User: The target is an HPt domain-containing protein from Candidatus Roizmanbacteria.

Target sequence: MPVDLNEYKQLYLETASDKLSEMTDLLSAVEQRHDPKAQADFHRLAHSIKSQSLVMGYYQLGLAGKILEALFRAVQKDQIKLDTNIFEIIKKTLNAMNQSLISIQSQQGELNLSHEIQSLEEHTKIRLLDP

Starting nanobody, numbered sequentially along the chain: DVQLVESGGGLVQPGGSLRLSCAYSGSVRSIIEIDWYRQAPGKERELVAGIDSIGSVFADSTNYADSVKGRFTISRDSAKNTVYLQMNSLKPEDTAVYYCNALTVGDYQVSDYWGQGTQVTVSS

Here is the predicted structure of the unmutated complex.
């Protein structure tokens, strides 16, 4: 039988929640210890969320994953320093992404994450488009 | 709107090489990532490689599926509005239609655009 998108949707939801929970734990390790492994793992998971969300057509989740990926790529290269405000914005973004997964599971579609993404752009050097 | 045209597909023996091209046009300043996907008969479309540049602060970044790491290389020539996929050490498992995809952003809304695809066949 051909594989359908509903079967992929359930696999996506099952794994995406675990990834976001792991990213939340990694963020705490980065905040408390500046842990380079936690930075790298967060980057890897953000990339995974971006890629899997885009394949599923969840473009807001994909874009949130992309800016988090770009942010942590820059952190690993010492191009951006995370301060308390940026950590709080990242935490709010992860929470909003979790709420978006809950909304998808309830068949209400993904949530708009533009406010969270805009906050990250405003407080970092990361820009989605060239000025 | 963005238009994408793939080229460079063909028939090649195992261990051979091909270079795919993706020429993009239209609203190119809205593009945030260009990706190569592939789809083998009876299988789901899968991400192969991607290239992005986010903001003027950072250089292009590349990513690869595990199955192609070390064999495939994605690159961009911005002067020609073209992204390339250099495919080396090709295996029968790489046989698929290869698609170029562009992600665009406007007002924090994402759209994507697809080319028509180019066939790659790896066979003795």
């Amino acid at each position: 039988m051909p594989v359908d998108l509903n079967e992929y949707k359930q696999l996506y939801l099952e794994t995406a929640s675990d990834k976001l929970s792991e990213m939340t734990d990694l963020l705490s390790a980065v905040e408390q210890r500046h842990d380079p492994k936690a930075q790298a793992d967060f980057h890897r998971l953000a990339h995974s969320i971006k890629s899997q969300s885009l394949v599923m057509g969840y473009y807001q989740l994909g874009l949130a994953g992309k800016i988090l990926e770009a942010l942590f790529r820059a952190v690993q290269k010492d191009q951006i320093k995370l301060d308390t405000n940026i950590f709080e914005i990242i935490k709010k973004t992860l929470n909003a992404m979790n709420q978006s997964l809950i909304s998808i599971q309830s068949q209400q579609g993904e949530l708009n994450l533009s406010h969270e993404i805009q906050s990250l752009e405003e407080h970092t050097k990361i820009r989605l488009l060239d000025p | 709107d963005v238009q994408l045209v793939e080229s460079g597909g063909g028939l090649v023996q195992p261990g051979g090489s091909l270079r795919l091209s993706c020429a993009y046009s239209g609203s190119v300043r809205s593009i945030i990532e260009i990706d190569w996907y592939r789809q083998a008969p009876g299988k789901e479309r899968e991400l192969v490689a991607g290239i992005d540049s986010i903001g003027s602060v950072f250089a292009d970044s590349t990513n690869y599926a595990d199955s192609v790491k070390g064999r495939f290389t994605i690159s961009r020539d911005s002067a020609k509005n073209t992204v390339y996929l250099q495919m080396n050490s090709l295996k029968p498992e790489d046989t698929a239609v290869y698609y170029c995809n562009a992600l665009t952003v406007g007002d924090y809304q994402v759209s994507d655009y697809w080319g028509q695809g180019t066939q790659v066949t790896v066979s003795s």

Every structure and binding outcome discussed here is a computational prediction, not a measurement.

What happens with Gly106 to Arg and Ser111 to Ile in the binder's CDR3?

Advisor: Neither original residue has a steady contact with the target. Predicted binding is stronger, and this candidate becomes the current lead. The new residues make no steady contact either, and binder Asp112 stops packing against target Tyr59, so the contacts do not explain the gain.

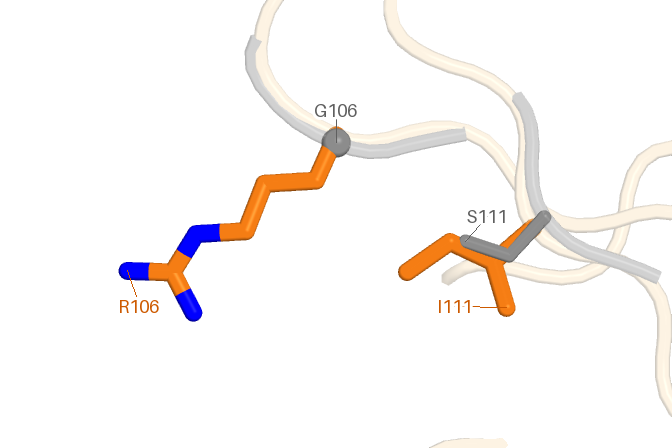
Gly106 to Arg and Ser111 to Ile, with old side chains gray and new ones orange; target residues, blue in close-ups, are too distant to appear. Each close-up shows one of several predicted models, with close polar atoms joined by dashes; the description keeps to bonds found in a majority of the models.

User: What about Ile54 to Leu and Gly55 to Pro in CDR2, with Val110 to Ala in CDR3?

Advisor: Ile54 rests against target Lys66 and Ala70, Gly55 grazes Arg127, and Val110 meets Tyr59 and Leu63. Predicted binding strengthens, so all three substitutions carry forward. Pro55 lies along target Arg127 through Asp130, while binder Leu54 makes only light contacts and Ala110 keeps Leu63. The proline's added packing may help, but its effect is not isolated.

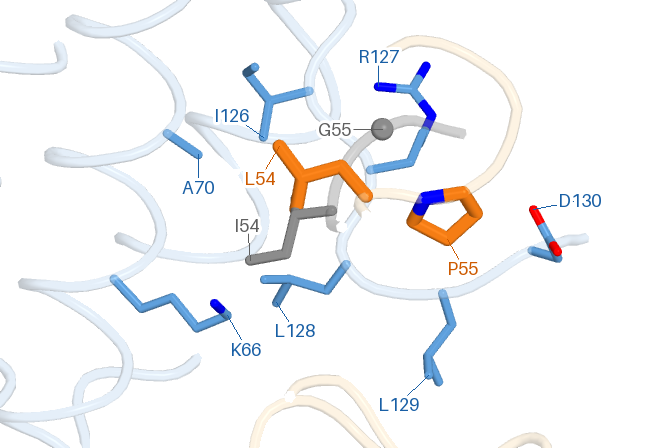
Ile54 to Leu and Gly55 to Pro, with target Lys66, Ala70 and Ile126 through Asp130.

User: How does Ser30 to Gly in CDR1 fare alongside Asp52 to Asn and Val57 to Glu in CDR2?

Advisor: Asp52 forms a salt bridge with target Lys66, while Ser30 and Val57 brush Leu129 and Lys125, respectively. Predicted binding is much weaker. The light contacts persist, but Asn52 offers Lys66 only a hydrogen bond. Losing the charge pair is a likely cause, though the other substitutions may contribute.

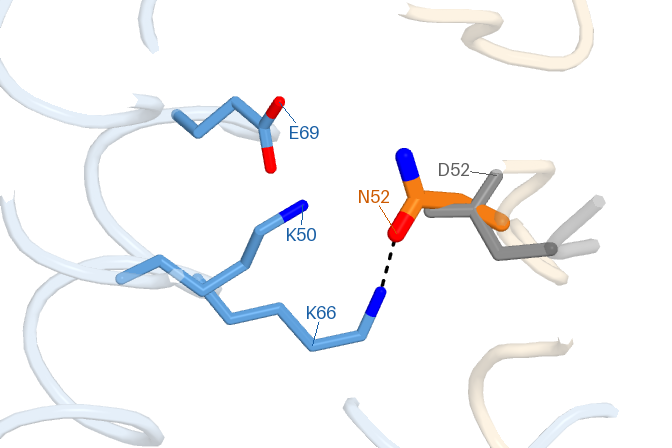
Asp52 to Asn, with target Lys50, Lys66 and Glu69.

User: Suppose Ile34 to Met in CDR1 accompanies two reversions, Pro55 to Gly and Ala110 to Val.

Advisor: Ile34 has no steady target contact, Pro55 covers target Arg127 through Asp130, and Ala110 touches Leu63. This candidate has far weaker predicted binding. It cannot be placed reliably on the target, so there are no new contacts to show which substitution matters.

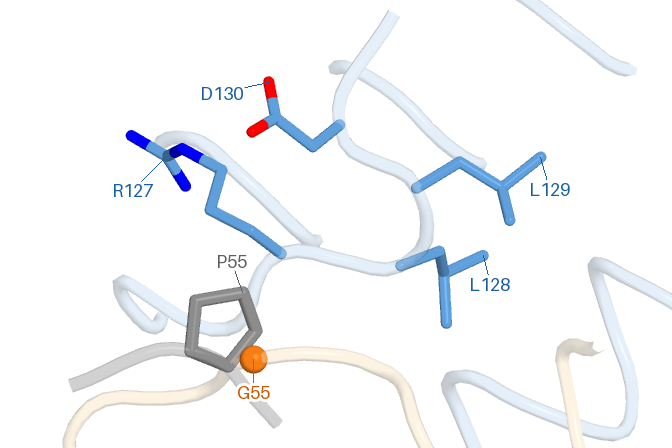
Pro55 to Gly, with target Arg127 through Asp130.

User: And Ile34 to Met with Pro55 to Val and Phe58 to Pro in CDR2?

Advisor: Ile34 lacks a steady partner, Pro55 lines the target's terminal loop, and Phe58 sits against target Ala74, Gln79, Ile80 and Ile126. Predicted binding weakens sharply. Met34 finds no partner, Val55 only skims Leu129, and Pro58 keeps just Gln79. Reduced packing or a reshaped CDR2 may outweigh a new hydrogen bond from binder Ser56 to the backbone of target Arg127.

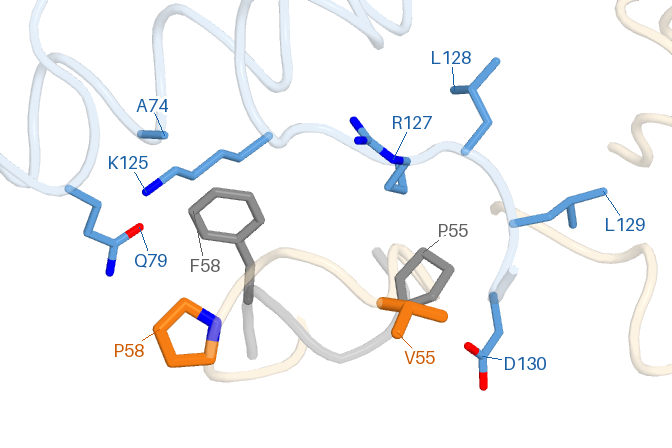
Phe58 to Pro and Pro55 to Val, with target Ala74, Gln79, Lys125 and Arg127 through Asp130.

User: What comes of Leu54 to Asp in CDR2 and Tyr108 to Arg in CDR3?

Advisor: Binder Leu54 lightly touches target Ala70, Ile126 and Arg127. Tyr108 nestles against target Ser114, Ile117, Gln118, Glu121 and Leu128, with a hydrogen bond to Glu121 and backbone hydrogen bonds to Gln60 and Ser114. Predicted binding is much weaker, and no dependable pose emerges. Arginine may be a poor replacement for the aromatic ring, although the new charge at 54 could also hurt.

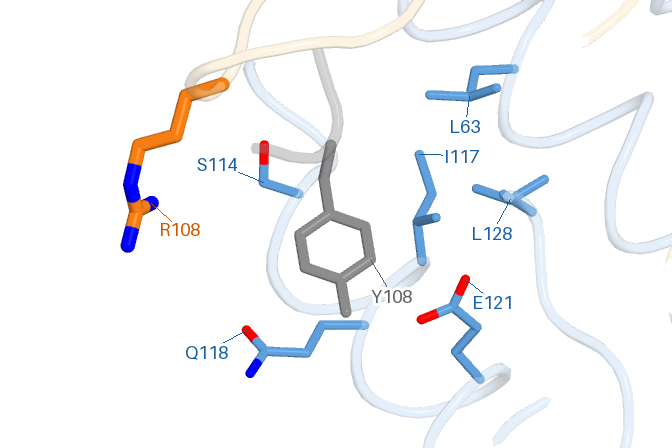
Tyr108 to Arg overlaid on the current lead's pose, with target Leu63, Ser114, Ile117, Gln118, Glu121 and Leu128.

User: What about Tyr108 to Ile with Ile111 to Glu, both in CDR3?

Advisor: Tyr108 has that same network along the target helix, and Ile111 grazes target Tyr59. Predicted binding is again far weaker, with the binder's placement uncertain. Isoleucine is hydrophobic but lacks tyrosine's ring and hydroxyl, which may matter here. Its effect cannot be separated from that of Glu111.

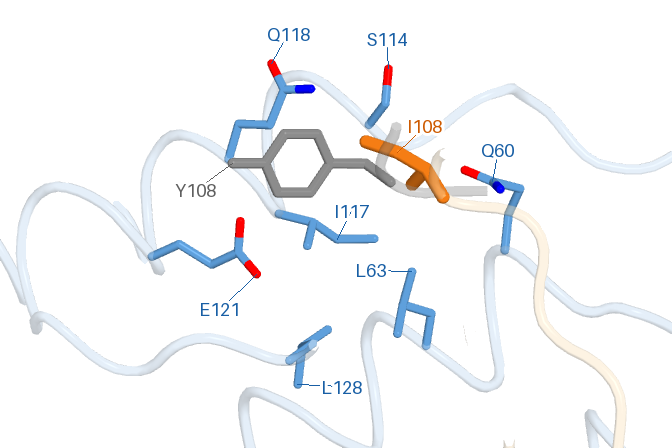
Tyr108 to Ile, with target Gln60, Leu63, Ser114, Ile117, Gln118, Glu121 and Leu128.

User: What does Asp112 to Ala in CDR3 do alone?

Advisor: Asp112 lies against target Tyr59 and hydrogen bonds to it. Predicted binding is much stronger, making this the current lead. Ala112 still meets Tyr59, now hydrogen bonding through its backbone. Framework residues Tyr37, Arg45 and Leu47 gain contacts with target Ser51, Val55 and His47, respectively, while binder Phe58 leaves Gln79 and binder Ser61 leaves Arg73. A small, uncharged side chain probably lets the framework settle against the target helix.

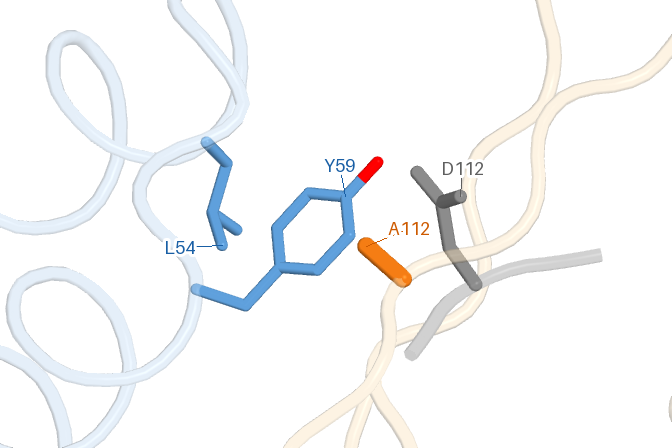
Asp112 to Ala, with target Leu54 and Tyr59.

User: How about Glu33 to Asp in CDR1, Asp52 to Thr in CDR2 and Leu103 to Ala in CDR3?

Advisor: Glu33 forms salt bridges with target Lys50 and Lys66, and Asp52 with Lys66 and Arg73. Leu103 contacts target Leu54 and Lys66. The result is much weaker predicted binding, without a reliable pose. Shortening one acid, removing another and trimming the leucine plausibly undermines the fit around this basic patch.

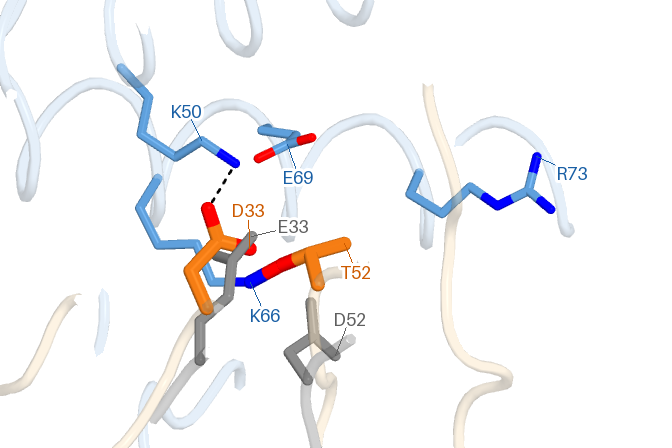
Glu33 to Asp and Asp52 to Thr, with target Lys50, Lys66, Glu69 and Arg73.

User: And Asp107 to Glu in CDR3?

Advisor: Asp107 only brushes target Ser114. Predicted binding is about the same, so the current lead stays. Glu107 makes the same glancing contact, suggesting that the longer acid reaches nothing useful.

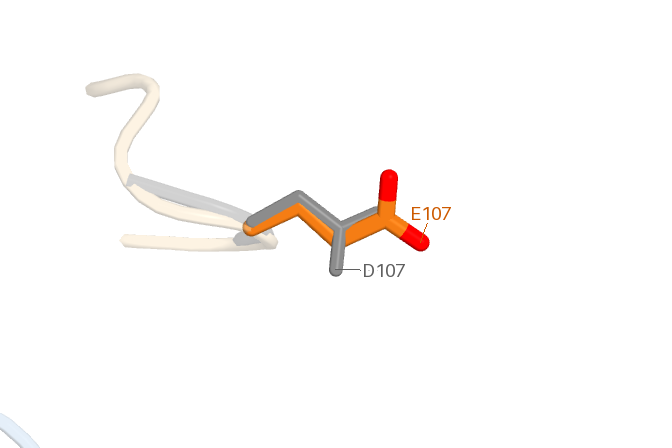
Asp107 to Glu, with no target residue near enough to draw.

User: What happens with Pro55 to Gly by itself?

Advisor: Pro55 still runs along target Arg127 through Asp130. Predicted binding is essentially unchanged, and the current lead keeps proline. Gly55 merely grazes Ile126, but binder Leu54 gains contacts with target Ala70 and Arg73, and binder Ser61 returns to Arg73, which may compensate. Proline thus looks dispensable in this design, which cautions against blaming its removal for the earlier losses.

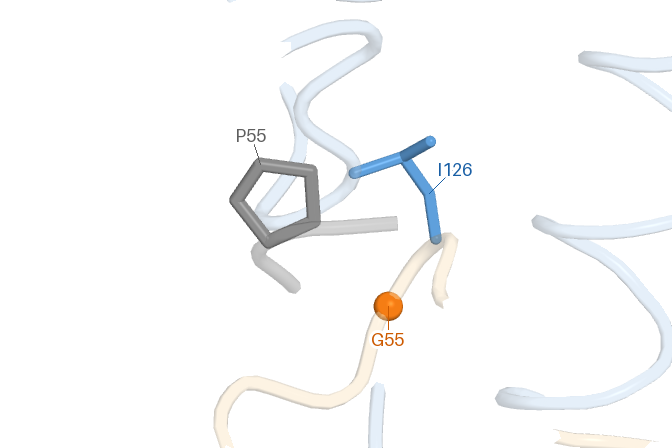
Pro55 to Gly, with the current lead overlaid on the candidate's pose beside target Ile126.

User: What about Asp35 to Leu in CDR1 with Ala112 to Lys in CDR3?

Advisor: Asp35 lightly touches target Lys50, and Ala112 has its packing and backbone hydrogen bond with Tyr59. Predicted binding becomes far weaker, and the model finds no trustworthy arrangement. A long, charged lysine may not fit beside Tyr59, though removing an acid near Lys50 could also be costly.

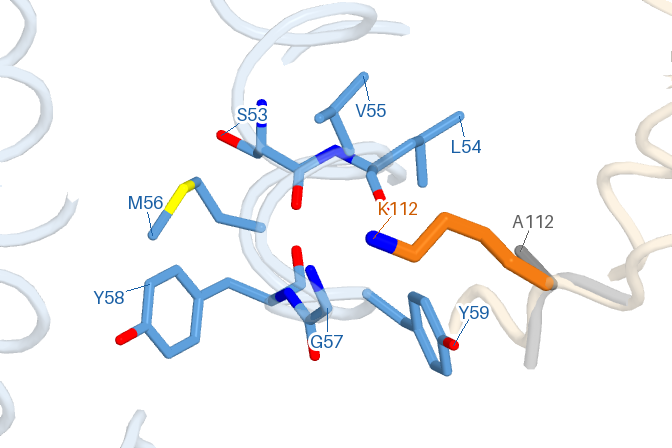
Ala112 to Lys overlaid on the current lead's pose, with target Ser53 through Tyr59.

User: Consider Ile32 to Leu and Glu33 to Pro in CDR1, plus Pro55 to Asp.

Advisor: Ile32 rests on target Leu128 and Leu129, Glu33 pairs with Lys50 and Lys66, and Pro55 lines the terminal loop. Predicted binding is much weaker, leaving no credible pose to inspect. Proline at 33 cannot form salt bridges and restricts the backbone, making it a reasonable suspect among the three.

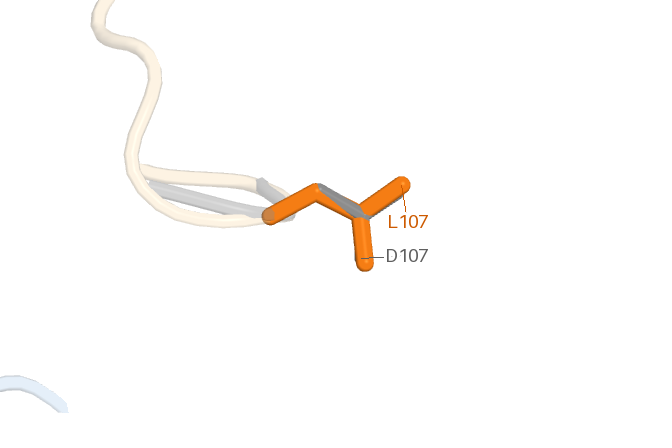
Asp107 to Leu, with no target residue near enough to draw.

User: How do Ile32 to Gln, Leu54 to Asn and Gln109 to Met, one in each CDR, fare?

Advisor: One correction to the order comes first: Asp107 to Leu in CDR3 precedes the candidate containing Glu33 to Pro. Asp107 skims target Ser114, and with leucine there, predicted binding holds level. Leu107 also just skims Ser114, so charge seems unimportant at this position. Neither candidate replaces the current lead.

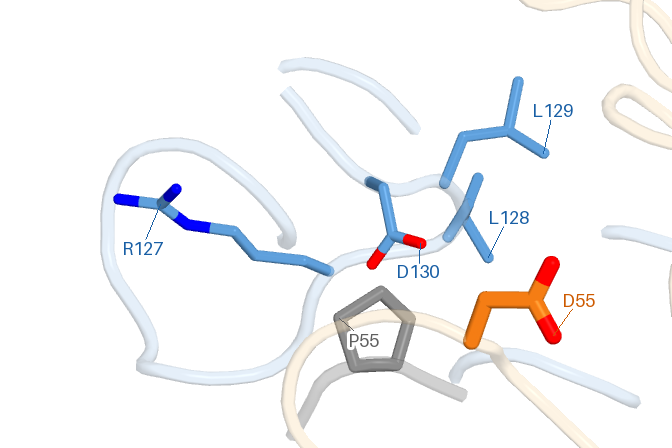
Pro55 to Asp overlaid on the current lead's pose, with target Arg127 through Asp130.

User: And Ile32 to Gln, Leu54 to Asn and Gln109 to Met?

Advisor: Ile32 contacts target Leu128 and Leu129, binder Leu54 meets Lys66 and Leu128, and Gln109 grazes Gln60, Leu63, Asn112 and Ser114. Predicted binding is weaker. Gln32 and Asn54 hydrogen bond to the target backbone at Asp130 and Arg127, and Met109 packs against Gln60, Asn112 and Ser114. These gains may not repay the loss of hydrophobic contact with Leu128 and of packing by binder Glu33 and Asp52 against Lys66.

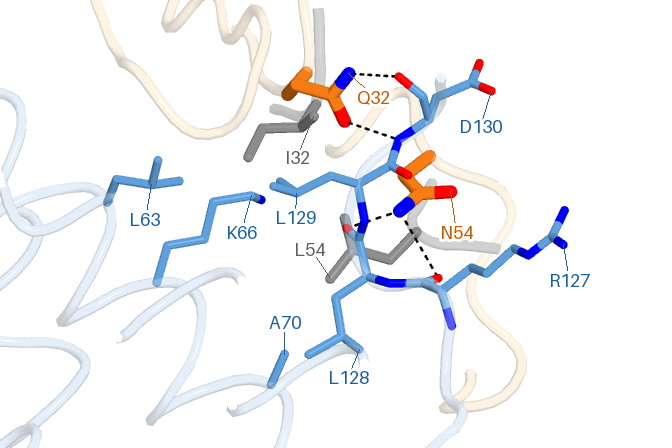
Leu54 to Asn and Ile32 to Gln, with target Leu63, Lys66, Ala70 and Arg127 through Asp130.

User: What about Ile32 to Leu with Tyr108 to Ser?

Advisor: Ile32 touches target Leu128 and Leu129, while Tyr108 spans Ser114, Ile117, Gln118 and Glu121. Predicted binding weakens. Leu32 meets Lys66 and Leu128, and Ser108 keeps only Ser114 and Gln118. Losing the Ile117 packing and Glu121 hydrogen bond is a likely reason, though neither substitution is isolated.

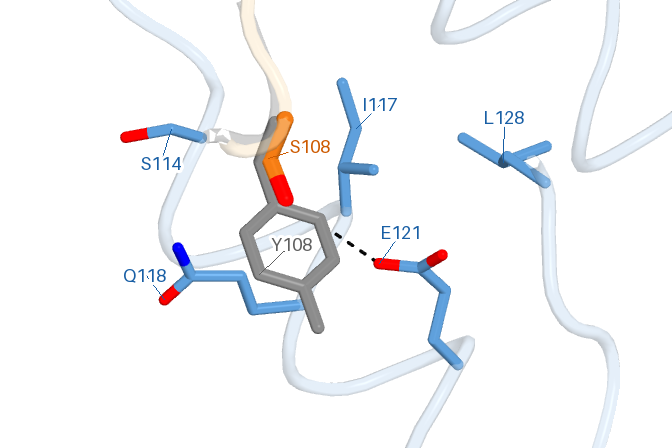
Tyr108 to Ser, with target Ser114, Ile117, Gln118, Glu121 and Leu128.

User: Which design is best overall, and what does this target want?

Advisor: The current lead, with far stronger predicted binding than the start, carries Ile54 to Leu, Gly55 to Pro, Gly106 to Arg, Val110 to Ala, Ser111 to Ile and Asp112 to Ala.

Its sequence: DVQLVESGGGLVQPGGSLRLSCAYSGSVRSIIEIDWYRQAPGKERELVAGIDSLPSVFADSTNYADSVKGRFTISRDSAKNTVYLQMNSLKPEDTAVYYCNALTVRDYQAIAYWGQGTQVTVSS

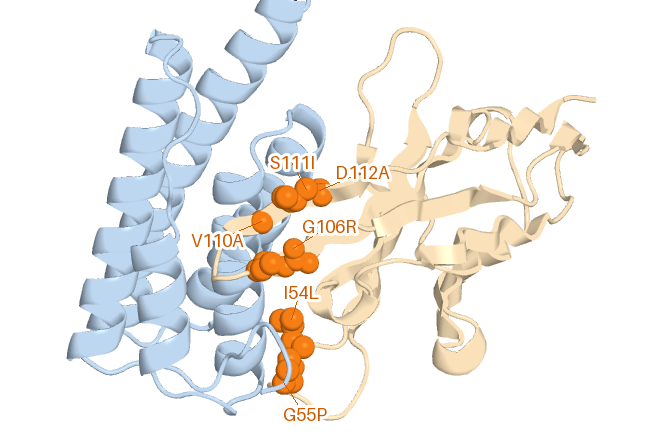
The whole final complex, with the target pale blue, the binder pale orange and side chains that differ from the start as orange spheres.

The predictions favor acids at binder positions 33 and 52, facing target Lys50, Lys66 and Arg73, and tyrosine at 108 against the helix bearing Ile117 and Glu121. They also favor hydrophobic residues at 32 and 54 near target Leu128, and at 103 near target Leu54. The clearest single gain is alanine at 112 beside target Tyr59, accompanied by framework packing against His47, Ser51 and Val55.

Binder position 107 tolerates an acid or leucine, and 55 accepts proline or glycine. The predictions argue against disturbing the salt bridges, replacing Tyr108, making 32 and 54 polar, or putting a charge at 112, although most of those warnings rest on combined substitutions.